# Fitting a nanobody to the charged and apolar surface of CesD2

The site on CesD2, a protein from Enterobacterales, posed a mixed chemical problem: apolar side chains on its strands and loops lay among several carboxylates and an arginine. Covering apolar surface is generally favorable, but a charge stripped of water needs a new partner, so a nanobody (VHH) had to reconcile the two.

Target sequence: MVDTFNDEVLNHYLEQKGYTIQKEFLCGSAFFIGWRIETSFFSLAYRLDEQELILCSFEARNQTGLNGPVLSLTRLLEELYHHFSGIKKISAMKSKIGSDSERQKREELFNYFIRKGAVQQETEDGIWFVMNVNS

Starting nanobody: EVQLVESGGGLVQPGGSLTLSCAASGFTIRRRILAWYRQAPGKKRELVAAIDSKGNTDYMDSVKGRFTISRDNAKNSVYLQMNSLRAEDTAVYYCARISIAEKGPDSWGQGTLVTVSS

Predicted complex (target, then binder):
């Protein structure tokens, strides 16, 4: 019998929590490239590669207060890695895509991750933030 | 510096086979989605095949069953095996790295020419 922590298990849990999960496709095709969560606080694109949850894009929604969408995402991430011991790493790439406001919200998220012990890594792929969890 | 370098193109007869290679440098392909595109004279560049980090693949309809995309993370390389080549497969073939945020290519190779001539 195989223990199966995978996208289906993760997404089922998210749907039970009330999140809407959408597939993302390569432009002009039906090739699946990742998942998207849409909430009133944020839009998040992600992939799960074995034990690594990769945050591919984060877009804050209209909100008041400094930590609405960022706090909403970080609470969700903490719930996920506390619930799923199969998540060993959460990573995110710093993207320059989007408006100045969107980039500033991503900076708030990354600053929060650093305070939680994430490590900033400069790679040839760009700047990555990596948080080891459940170890 | 991110680089994608294609090789393996050439002149081949209809029904023949070629293997294209794409060597990546300046990044590791492990977490990335890679794709092959092609551009025939006078046409727009079009997606031929894509492969994700887990090895899942997809192909344009006209090449399904004839072309196979693969990846070798240890060699940091992506391949396109092309079988049963037809005249309409004549094009410059490009390797591309895919950005999920952009839902499309963020890096391209220089291209390798495949000519299928009767």
């Amino acid at each position: 019998m195989v223990d199966t922590f995978n996208d289906e298990v993760l997404n089922h849990y998210l749907e039970q929590k009330g999140y809407t999960i959408q597939k993302e496709f390569l432009c002009g095709s039906a090739f699946f490239i990742g998942w998207r969560i849409e909430t009133s606080f944020f839009s998040l694109a992600y992939r799960l590669d074995e034990q690594e949850l990769i945050l591919c894009s984060f877009e804050a929604r209209n909100q008041t207060g400094l930590n609405g969408p960022v706090l909403s995402l970080t609470r969700l991430l903490e719930e996920l890695y506390h619930h799923f011991s199969g998540i060993k790493k959460i990573s995110a790439m710093k993207s320059k895509i989007g408006s100045d406001s969107e980039r500033q919200k991503r900076e708030e998220l990354f600053n929060y991750f650093i305070r939680k012990g994430a490590v900033q890594q400069e790679t040839e792929d760009g700047i990555w933030f990596v948080m080891n969890v459940n170890s | 510096e991110v680089q994608l370098v294609e090789s393996g193109g050439g002149l081949v007869q209809p029904g023949g086979s070629l293997t294209l290679s794409c060597a990546a440098s300046g990044f590791t392909i492990r977490r990335r989605i890679l794709a092959w595109y092609r551009q025939a004279p006078g046409k727009k560049r079009e997606l031929v095949a894509a492969i994700d980090s887990k090895g899942n693949t997809d192909y344009m309809d006209s090449v399904k069953g004839r072309f196979t995309i693969s990846r070798d993370n240890a060699k940091n390389s992506v391949y396109l095996q092309m079988n049963s080549l037809r005249a309409e497969d004549t094009a410059v073939y490009y390797c591309a790295r895919i950005s999920i945020a952009e839902k499309g290519p963020d890096s391209w190779g220089q291209g390798t020419l495949v000519t299928v001539s009767s």

All structures and binding outcomes here came from computation rather than measurement. Numbering is sequential along each chain and follows no antibody scheme.

In the starting model, binder Arg31 in the CDR1 loop paired with target Glu52, and binder Arg32 and Arg97 with target Asp125. CDR2 met target Phe31, Arg47 and Asp49, while CDR3 covered target Leu26, Ile33 and Cys56. Each variant carried substitutions in the parent, the best binder up to that point.

## Phenylalanine 27 to tryptophan, alanine 50 to methionine, alanine 101 to leucine

These substitutions were predicted to impair binding and were discarded. Each larger side chain reached more of the target: binder Trp27 lay against Asp125, Met50 touched target Ile33 as well as Phe31, and Leu101 met target Ser57 and Ile97. The added contacts did not explain the decline.

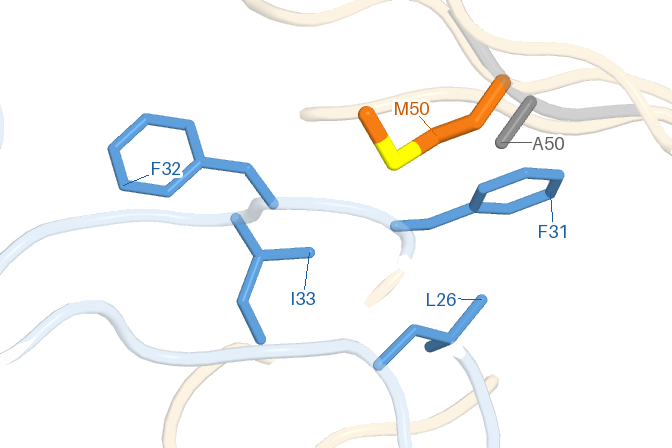
Alanine 50 to methionine, with the old side chain in gray, the new in orange, and target Leu26, Phe31, Phe32 and Ile33 in blue. Only one of the repeated predictions is pictured each time, with dashes for its possible hydrogen bonds; the discussion ignores those that don't recur across predictions.

## Aspartate 52 to arginine, lysine 54 to serine

By the model, this variant was less likely to bind, so the parent stayed. Binder position 52 traded packing against target Phe31 and a salt bridge to target Arg47 for a hydrogen bond to the target's Phe32 backbone. Binder Ser54 lost the lysine's bonds to target Asp7 and the Leu48 backbone, and only grazed Asp49. Either substitution could have been responsible.

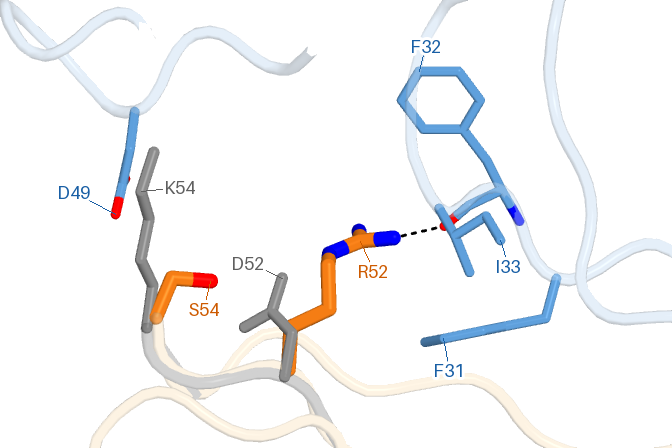
Aspartate 52 to arginine and lysine 54 to serine near target Phe31, Phe32 and Asp49, with the old binder overlaid on the new pose.

## Isoleucine 100 to valine, glycine 104 to leucine

The modelled interface improved greatly, and this variant became the parent. In CDR3, Val100 kept target Ile33 and Cys56 but released target Arg47, which binder Ile33 now touched. Binder Leu104 rested against target Cys27, whereas glycine had only brushed Leu26. Extra apolar burial may have helped, although neither substitution was tested alone.

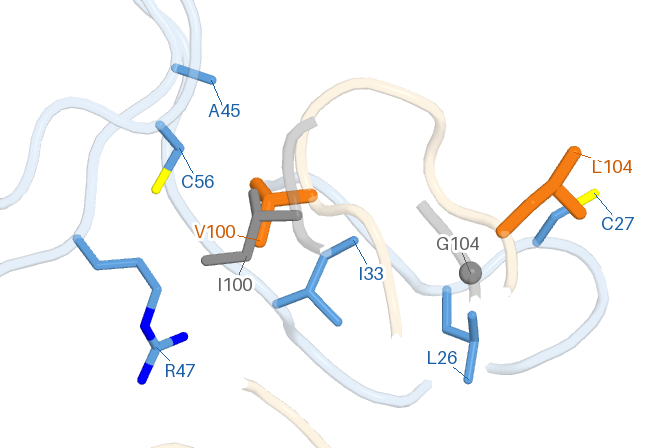
Isoleucine 100 to valine and glycine 104 to leucine beside target Leu26, Cys27, Ile33, Arg47 and Cys56.

## Phenylalanine 27 to asparagine, lysine 54 to leucine, glycine 55 to leucine

Together these were predicted to improve binding, and all were carried forward. Binder Leu54 still lay against target Asp49 but gave up the bonds to target Asp7 and Leu48. Neither Asn27 nor Leu55 of the binder made a lasting contact, leaving the gain unexplained.

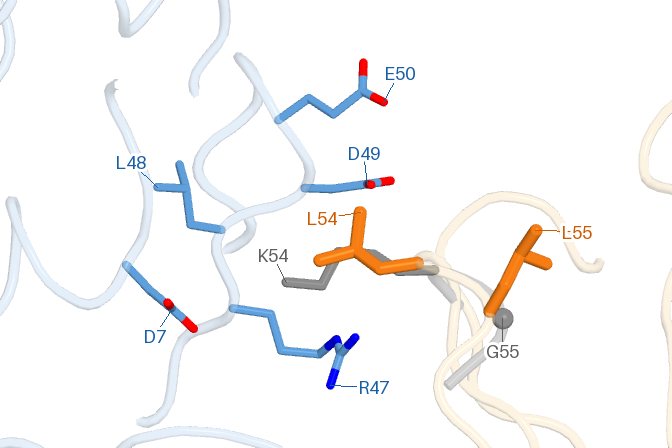
Lysine 54 to leucine and glycine 55 to leucine near target Asp7, Leu48 and Asp49.

## Aspartate 58 to leucine, valine 100 to leucine

Predicted binding was essentially unchanged, and the parent was retained. Binder Leu58 added target Ala30 to the existing Phe31 contact, while binder Leu100 kept target Cys56 and exchanged target Ile33 for Arg47. That arginine lost its contacts with binder Ile33 and Ser53, so gains and losses may have cancelled.

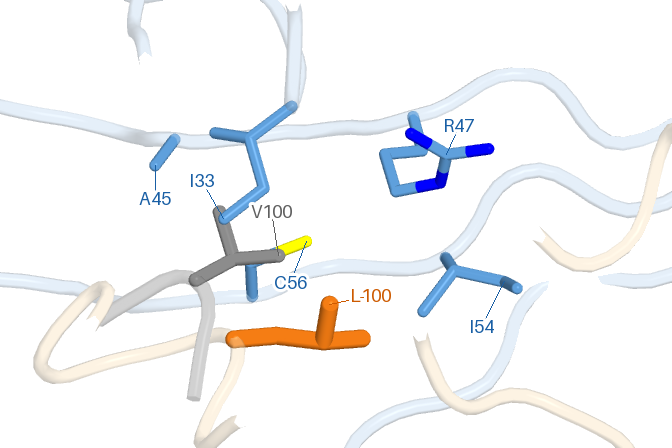
Valine 100 to leucine among target Ile33, Arg47 and Cys56.

## Arginine 31 to histidine, alanine 50 to tyrosine, serine 53 to glutamate

The model made this variant far less likely to bind, and it was dropped. In the parent, Arg31 paired with target Glu52 and lay along Ile54 and Trp128, Ala50 touched target Phe31, and Ser53 hydrogen-bonded to target Arg47. The variant could not be placed reliably, so its contacts were unknown.

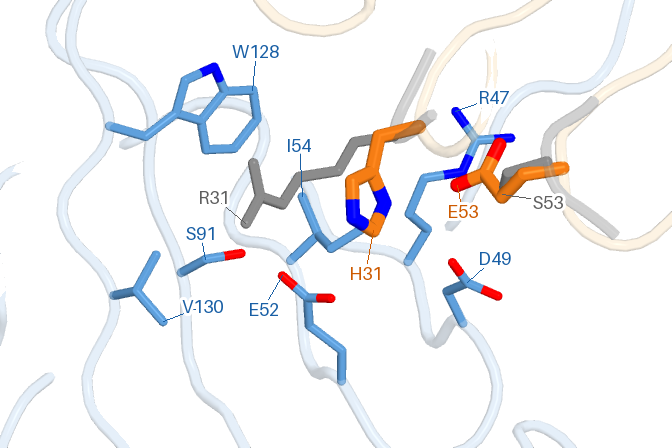
Arginine 31 to histidine and serine 53 to glutamate, with target Arg47, Asp49, Glu52, Ile54 and Trp128.

## Arginine 32 to lysine, aspartate 58 to valine

With this pair the modelled interface deteriorated, and the parent stood. Binder Lys32 preserved the salt bridge to target Asp125 but not the arginine's packing there, and binder Val58 still touched target Phe31. A flat guanidinium group may have fitted this loop better than an amine, though the valine could also have contributed.

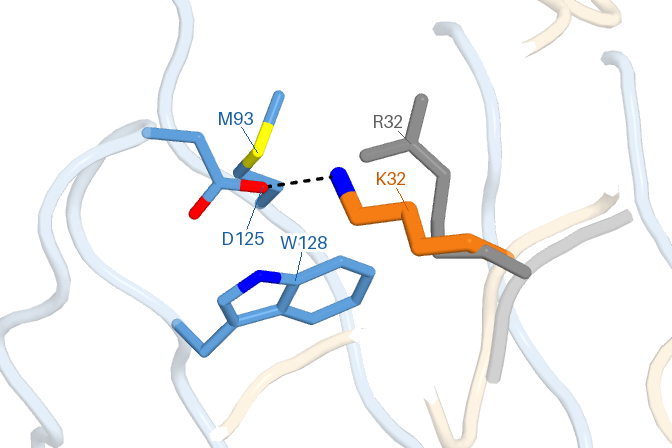
Arginine 32 to lysine beside target Met93, Asp125 and Trp128.

## Aspartate 52 to arginine, leucine 54 to lysine

This variant was more likely to bind, by the model, and became the parent. Binder Arg52 gave up the aspartate's salt bridge to target Arg47 but made a backbone hydrogen bond with it, and both packed against target Phe32 and bonded to its backbone. The restored Lys54 held no stable contact, where leucine had touched target Asp49. Elsewhere, binder Arg31 gained hydrogen bonds to target Arg47 and Gln121, while binder Arg30 left target Glu52.

Arg52 had fared worse earlier, alongside Ser54 in a different parent, so its value probably depended on its surroundings.

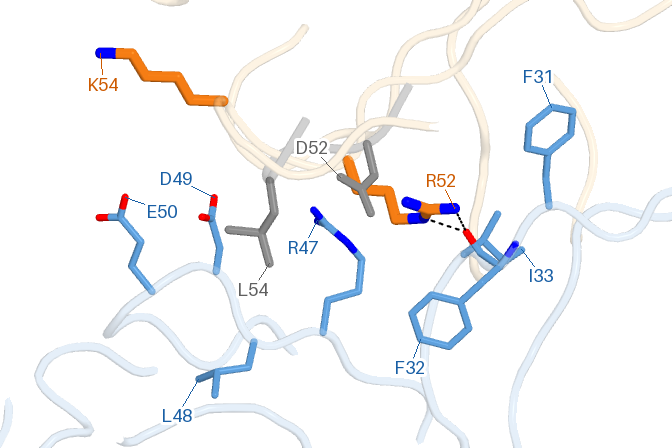
Aspartate 52 to arginine and leucine 54 to lysine near target Phe32, Arg47 and Asp49.

## Arginine 31 to serine, arginine 52 to histidine

These substitutions were predicted to impair binding severely and were not kept. Binder Ser31 retained the backbone bond with target Arg47 and contact with Trp128, but lost target Glu52, Ile54 and Gln121. Since binder His52 preserved the arginine's contacts, position 31 was the likelier cause. A renewed salt bridge from binder Arg30 to target Glu52 apparently did not compensate.

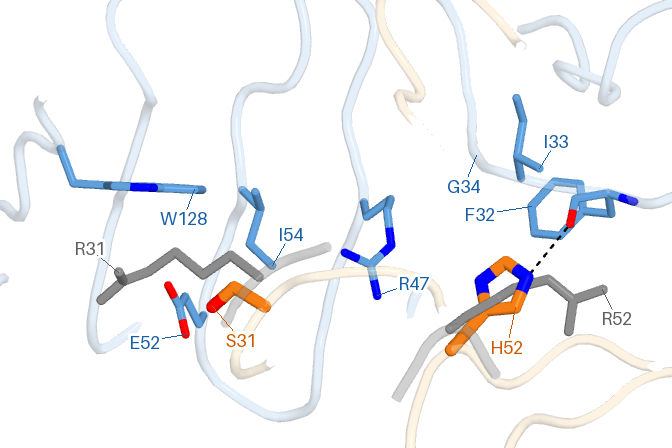
Arginine 31 to serine and arginine 52 to histidine, with target Phe32, Arg47, Glu52, Ile54 and Trp128.

## Arginine 31 to valine, arginine 52 to aspartate

The modelled interface deteriorated sharply, leaving the parent in place. Binder Val31 lost the arginine's whole network and merely grazed target Asp125. Binder Asp52 paired with target Arg47 again but lost Phe32. Binder Arg30 and Arg32 both turned to target Glu52, the latter abandoning Asp125, which suggested that supplying charge from next door was not enough.

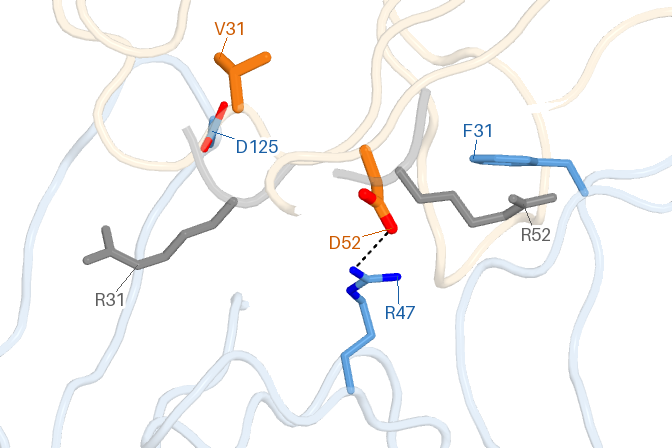
Arginine 31 to valine and arginine 52 to aspartate near target Phe31, Arg47 and Asp125, with the old binder overlaid on the new pose.

## Asparagine 27 to phenylalanine, threonine 28 to serine

By the model, this variant was about as likely to bind as the parent, which was kept. Binder position 27 remained marginal to the interface. Binder Ser28 lost the threonine's packing against target Glu124, but new backbone hydrogen bonds to that residue from binder Glu1 and Gly26 may have offset the loss.

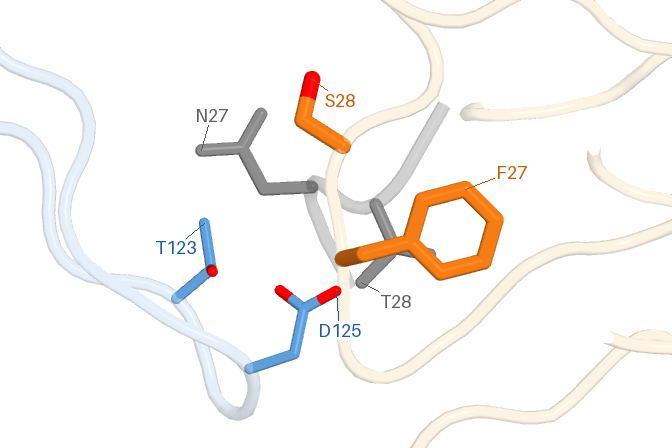
Asparagine 27 to phenylalanine and threonine 28 to serine near target Thr123 and Asp125, with the old binder overlaid on the new pose.

## Serine 53 to arginine, isoleucine 98 to tyrosine

Impaired binding was predicted, and the pair was set aside. Where serine had made little contact, binder Arg53 lay against target Asp49 and paired with Glu52. Binder Tyr98, like isoleucine, covered target Leu26. However, the hydrogen bonds from binder Arg31 to target Gln121 and from binder Arg52 to target Arg47 disappeared, perhaps outweighing the new salt bridge.

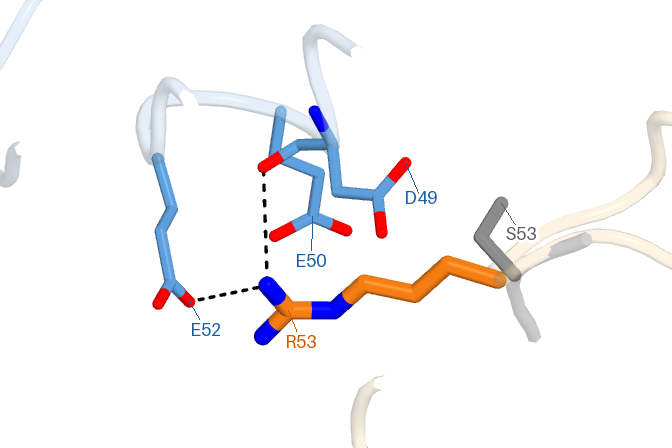
Serine 53 to arginine beside target Asp49, Glu50 and Glu52.

## Arginine 30 to glycine, aspartate 58 to serine, tyrosine 59 to asparagine

This variant was much less likely to bind, by the model, and was rejected. Binder Gly30 removed a positive charge near target Lys89, Ser58 still touched target Phe31, and Asn59 lost only a glancing contact. Yet binder Leu47 left target Phe31, and binder Arg52 lost its bond to the target's Phe32 backbone. The damage may have been indirect, through altered loop shape.

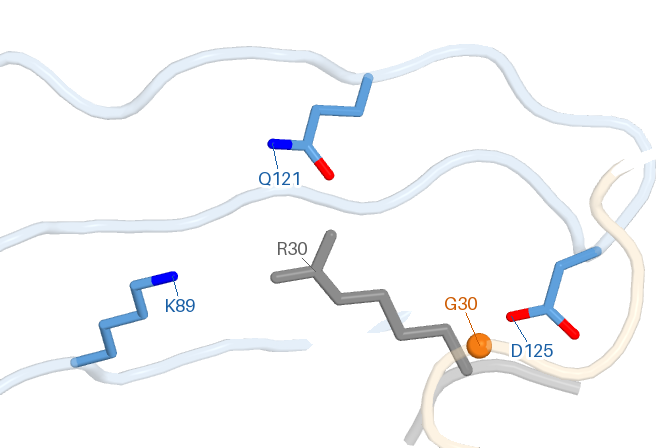
Arginine 30 to glycine near target Lys89, Gln121 and Asp125.

## Arginine 31 to methionine, serine 99 to threonine

A large deterioration of the modelled interface followed, so the parent remained. Binder Met31 kept the apolar contacts with target Ile54 and Trp128 but none of the arginine's polar bonds. Binder Thr99 reached target Met93, whereas serine had skimmed target Ile33, and the nanobody shifted on the site. Apolar packing alone seemed insufficient at position 31.

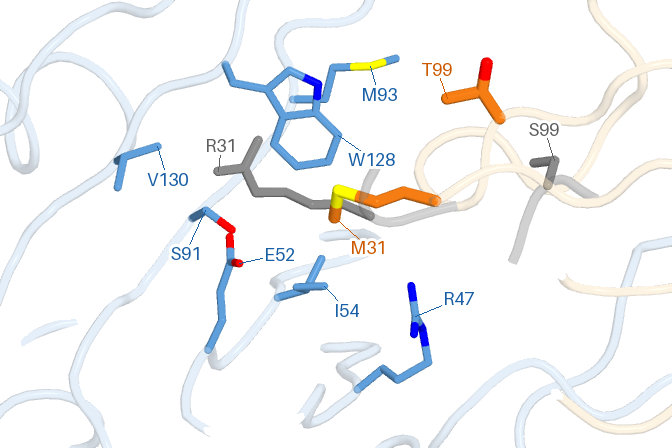
Arginine 31 to methionine and serine 99 to threonine among target Glu52, Ile54, Met93 and Trp128.

## Glycine 26 to alanine, arginine 30 to asparagine, arginine 32 to glycine

The combination was predicted to impair binding greatly and was discarded. Binder Ala26, like glycine, hardly met target Glu124, and binder Asn30 and Gly32 had no stable partners. Losing the salt bridge from position 32 to target Asp125 was a plausible cause, although binder Val2, Thr28 and Arg31 also lost contacts.

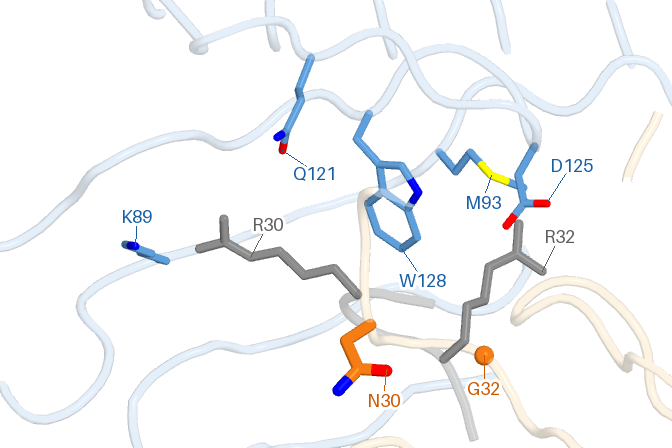
Arginine 32 to glycine and arginine 30 to asparagine near target Lys89, Gln121 and Asp125.

## Aspartate 58 to asparagine, arginine 97 to alanine

Binding became far less likely in the model, and the parent was unchanged. Binder Asn58 kept target Phe31, but Ala97 could not replace the arginine's salt bridge to target Asp125. That loss probably mattered, and the disturbance extended to binder Arg52, which moved from target Phe32 to Asp7.

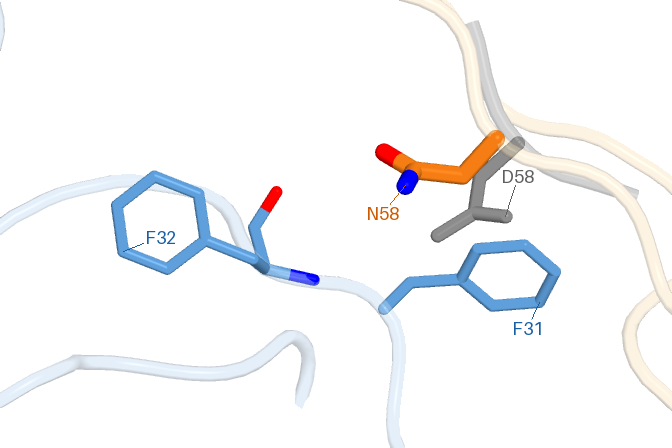
Aspartate 58 to asparagine beside target Phe31 and Phe32.

## Valine 100 to isoleucine, lysine 103 to tyrosine, leucine 104 to glycine

The modelled interface deteriorated, and these substitutions were not adopted. Binder Ile100 kept target Cys56 and traded target Ile33 for Met93 and Trp128. Binder Tyr103 packed broadly and preserved the backbone bond to target Cys27, but lost the salt bridge to target Glu24. Binder Gly104 scarcely reached Cys27. The new packing apparently failed to repay these losses.

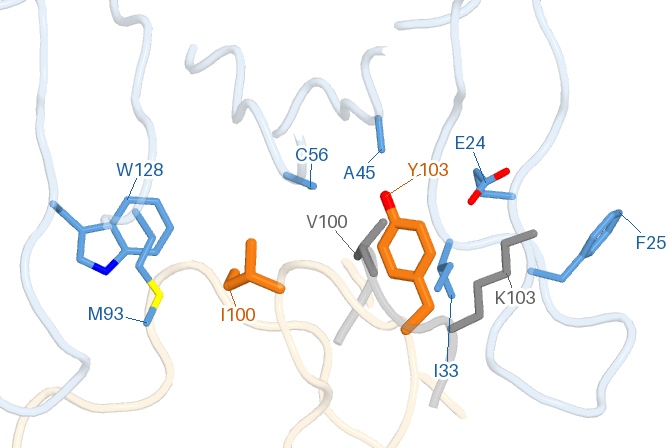
Lysine 103 to tyrosine and valine 100 to isoleucine among target Glu24, Ile33, Ala45, Cys56, Met93 and Trp128.

## The resulting design

The best design was the parent formed by aspartate 52 to arginine with leucine 54 to lysine. It differed from the start by Asn27, Arg52, Leu55, Val100 and Leu104. By the model it was far more likely to bind than the starting nanobody, and its interface was predicted with confidence.

Final sequence: EVQLVESGGGLVQPGGSLTLSCAASGNTIRRRILAWYRQAPGKKRELVAAIRSKLNTDYMDSVKGRFTISRDNAKNSVYLQMNSLRAEDTAVYYCARISVAEKLPDSWGQGTLVTVSS

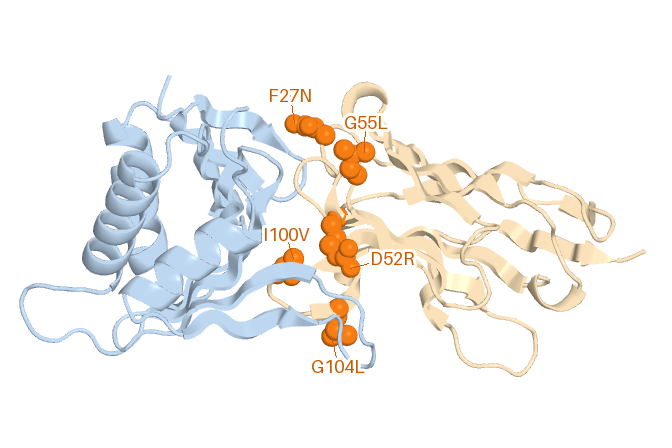
The whole final complex, with the target in pale blue, the binder in pale orange, and side chains that differ from the start as orange spheres.

## What CesD2 asked of a binder

The predictions favored long, basic side chains facing the target's carboxylates. Binder Arg31 was the clearest case, pairing with target Glu52 while lying along Ile54 and Trp128. Every variant that replaced it fared far worse, although each carried other substitutions. The favored designs also kept Arg32 and Arg97 for target Asp125, and Lys103 for target Glu24.

Over the apolar patch, the predictions favored aliphatic CDR3 residues: Ile98 on target Leu26, Val100 on target Ile33 and Cys56, and Leu104 on target Cys27. In CDR2 they favored Arg52 against target Phe32 when it came with binder Lys54.

They argued against shortening or neutralizing the salt-bridging residues, relying on a neighboring charge to stand in for them, or adding bulk merely to touch more of the target.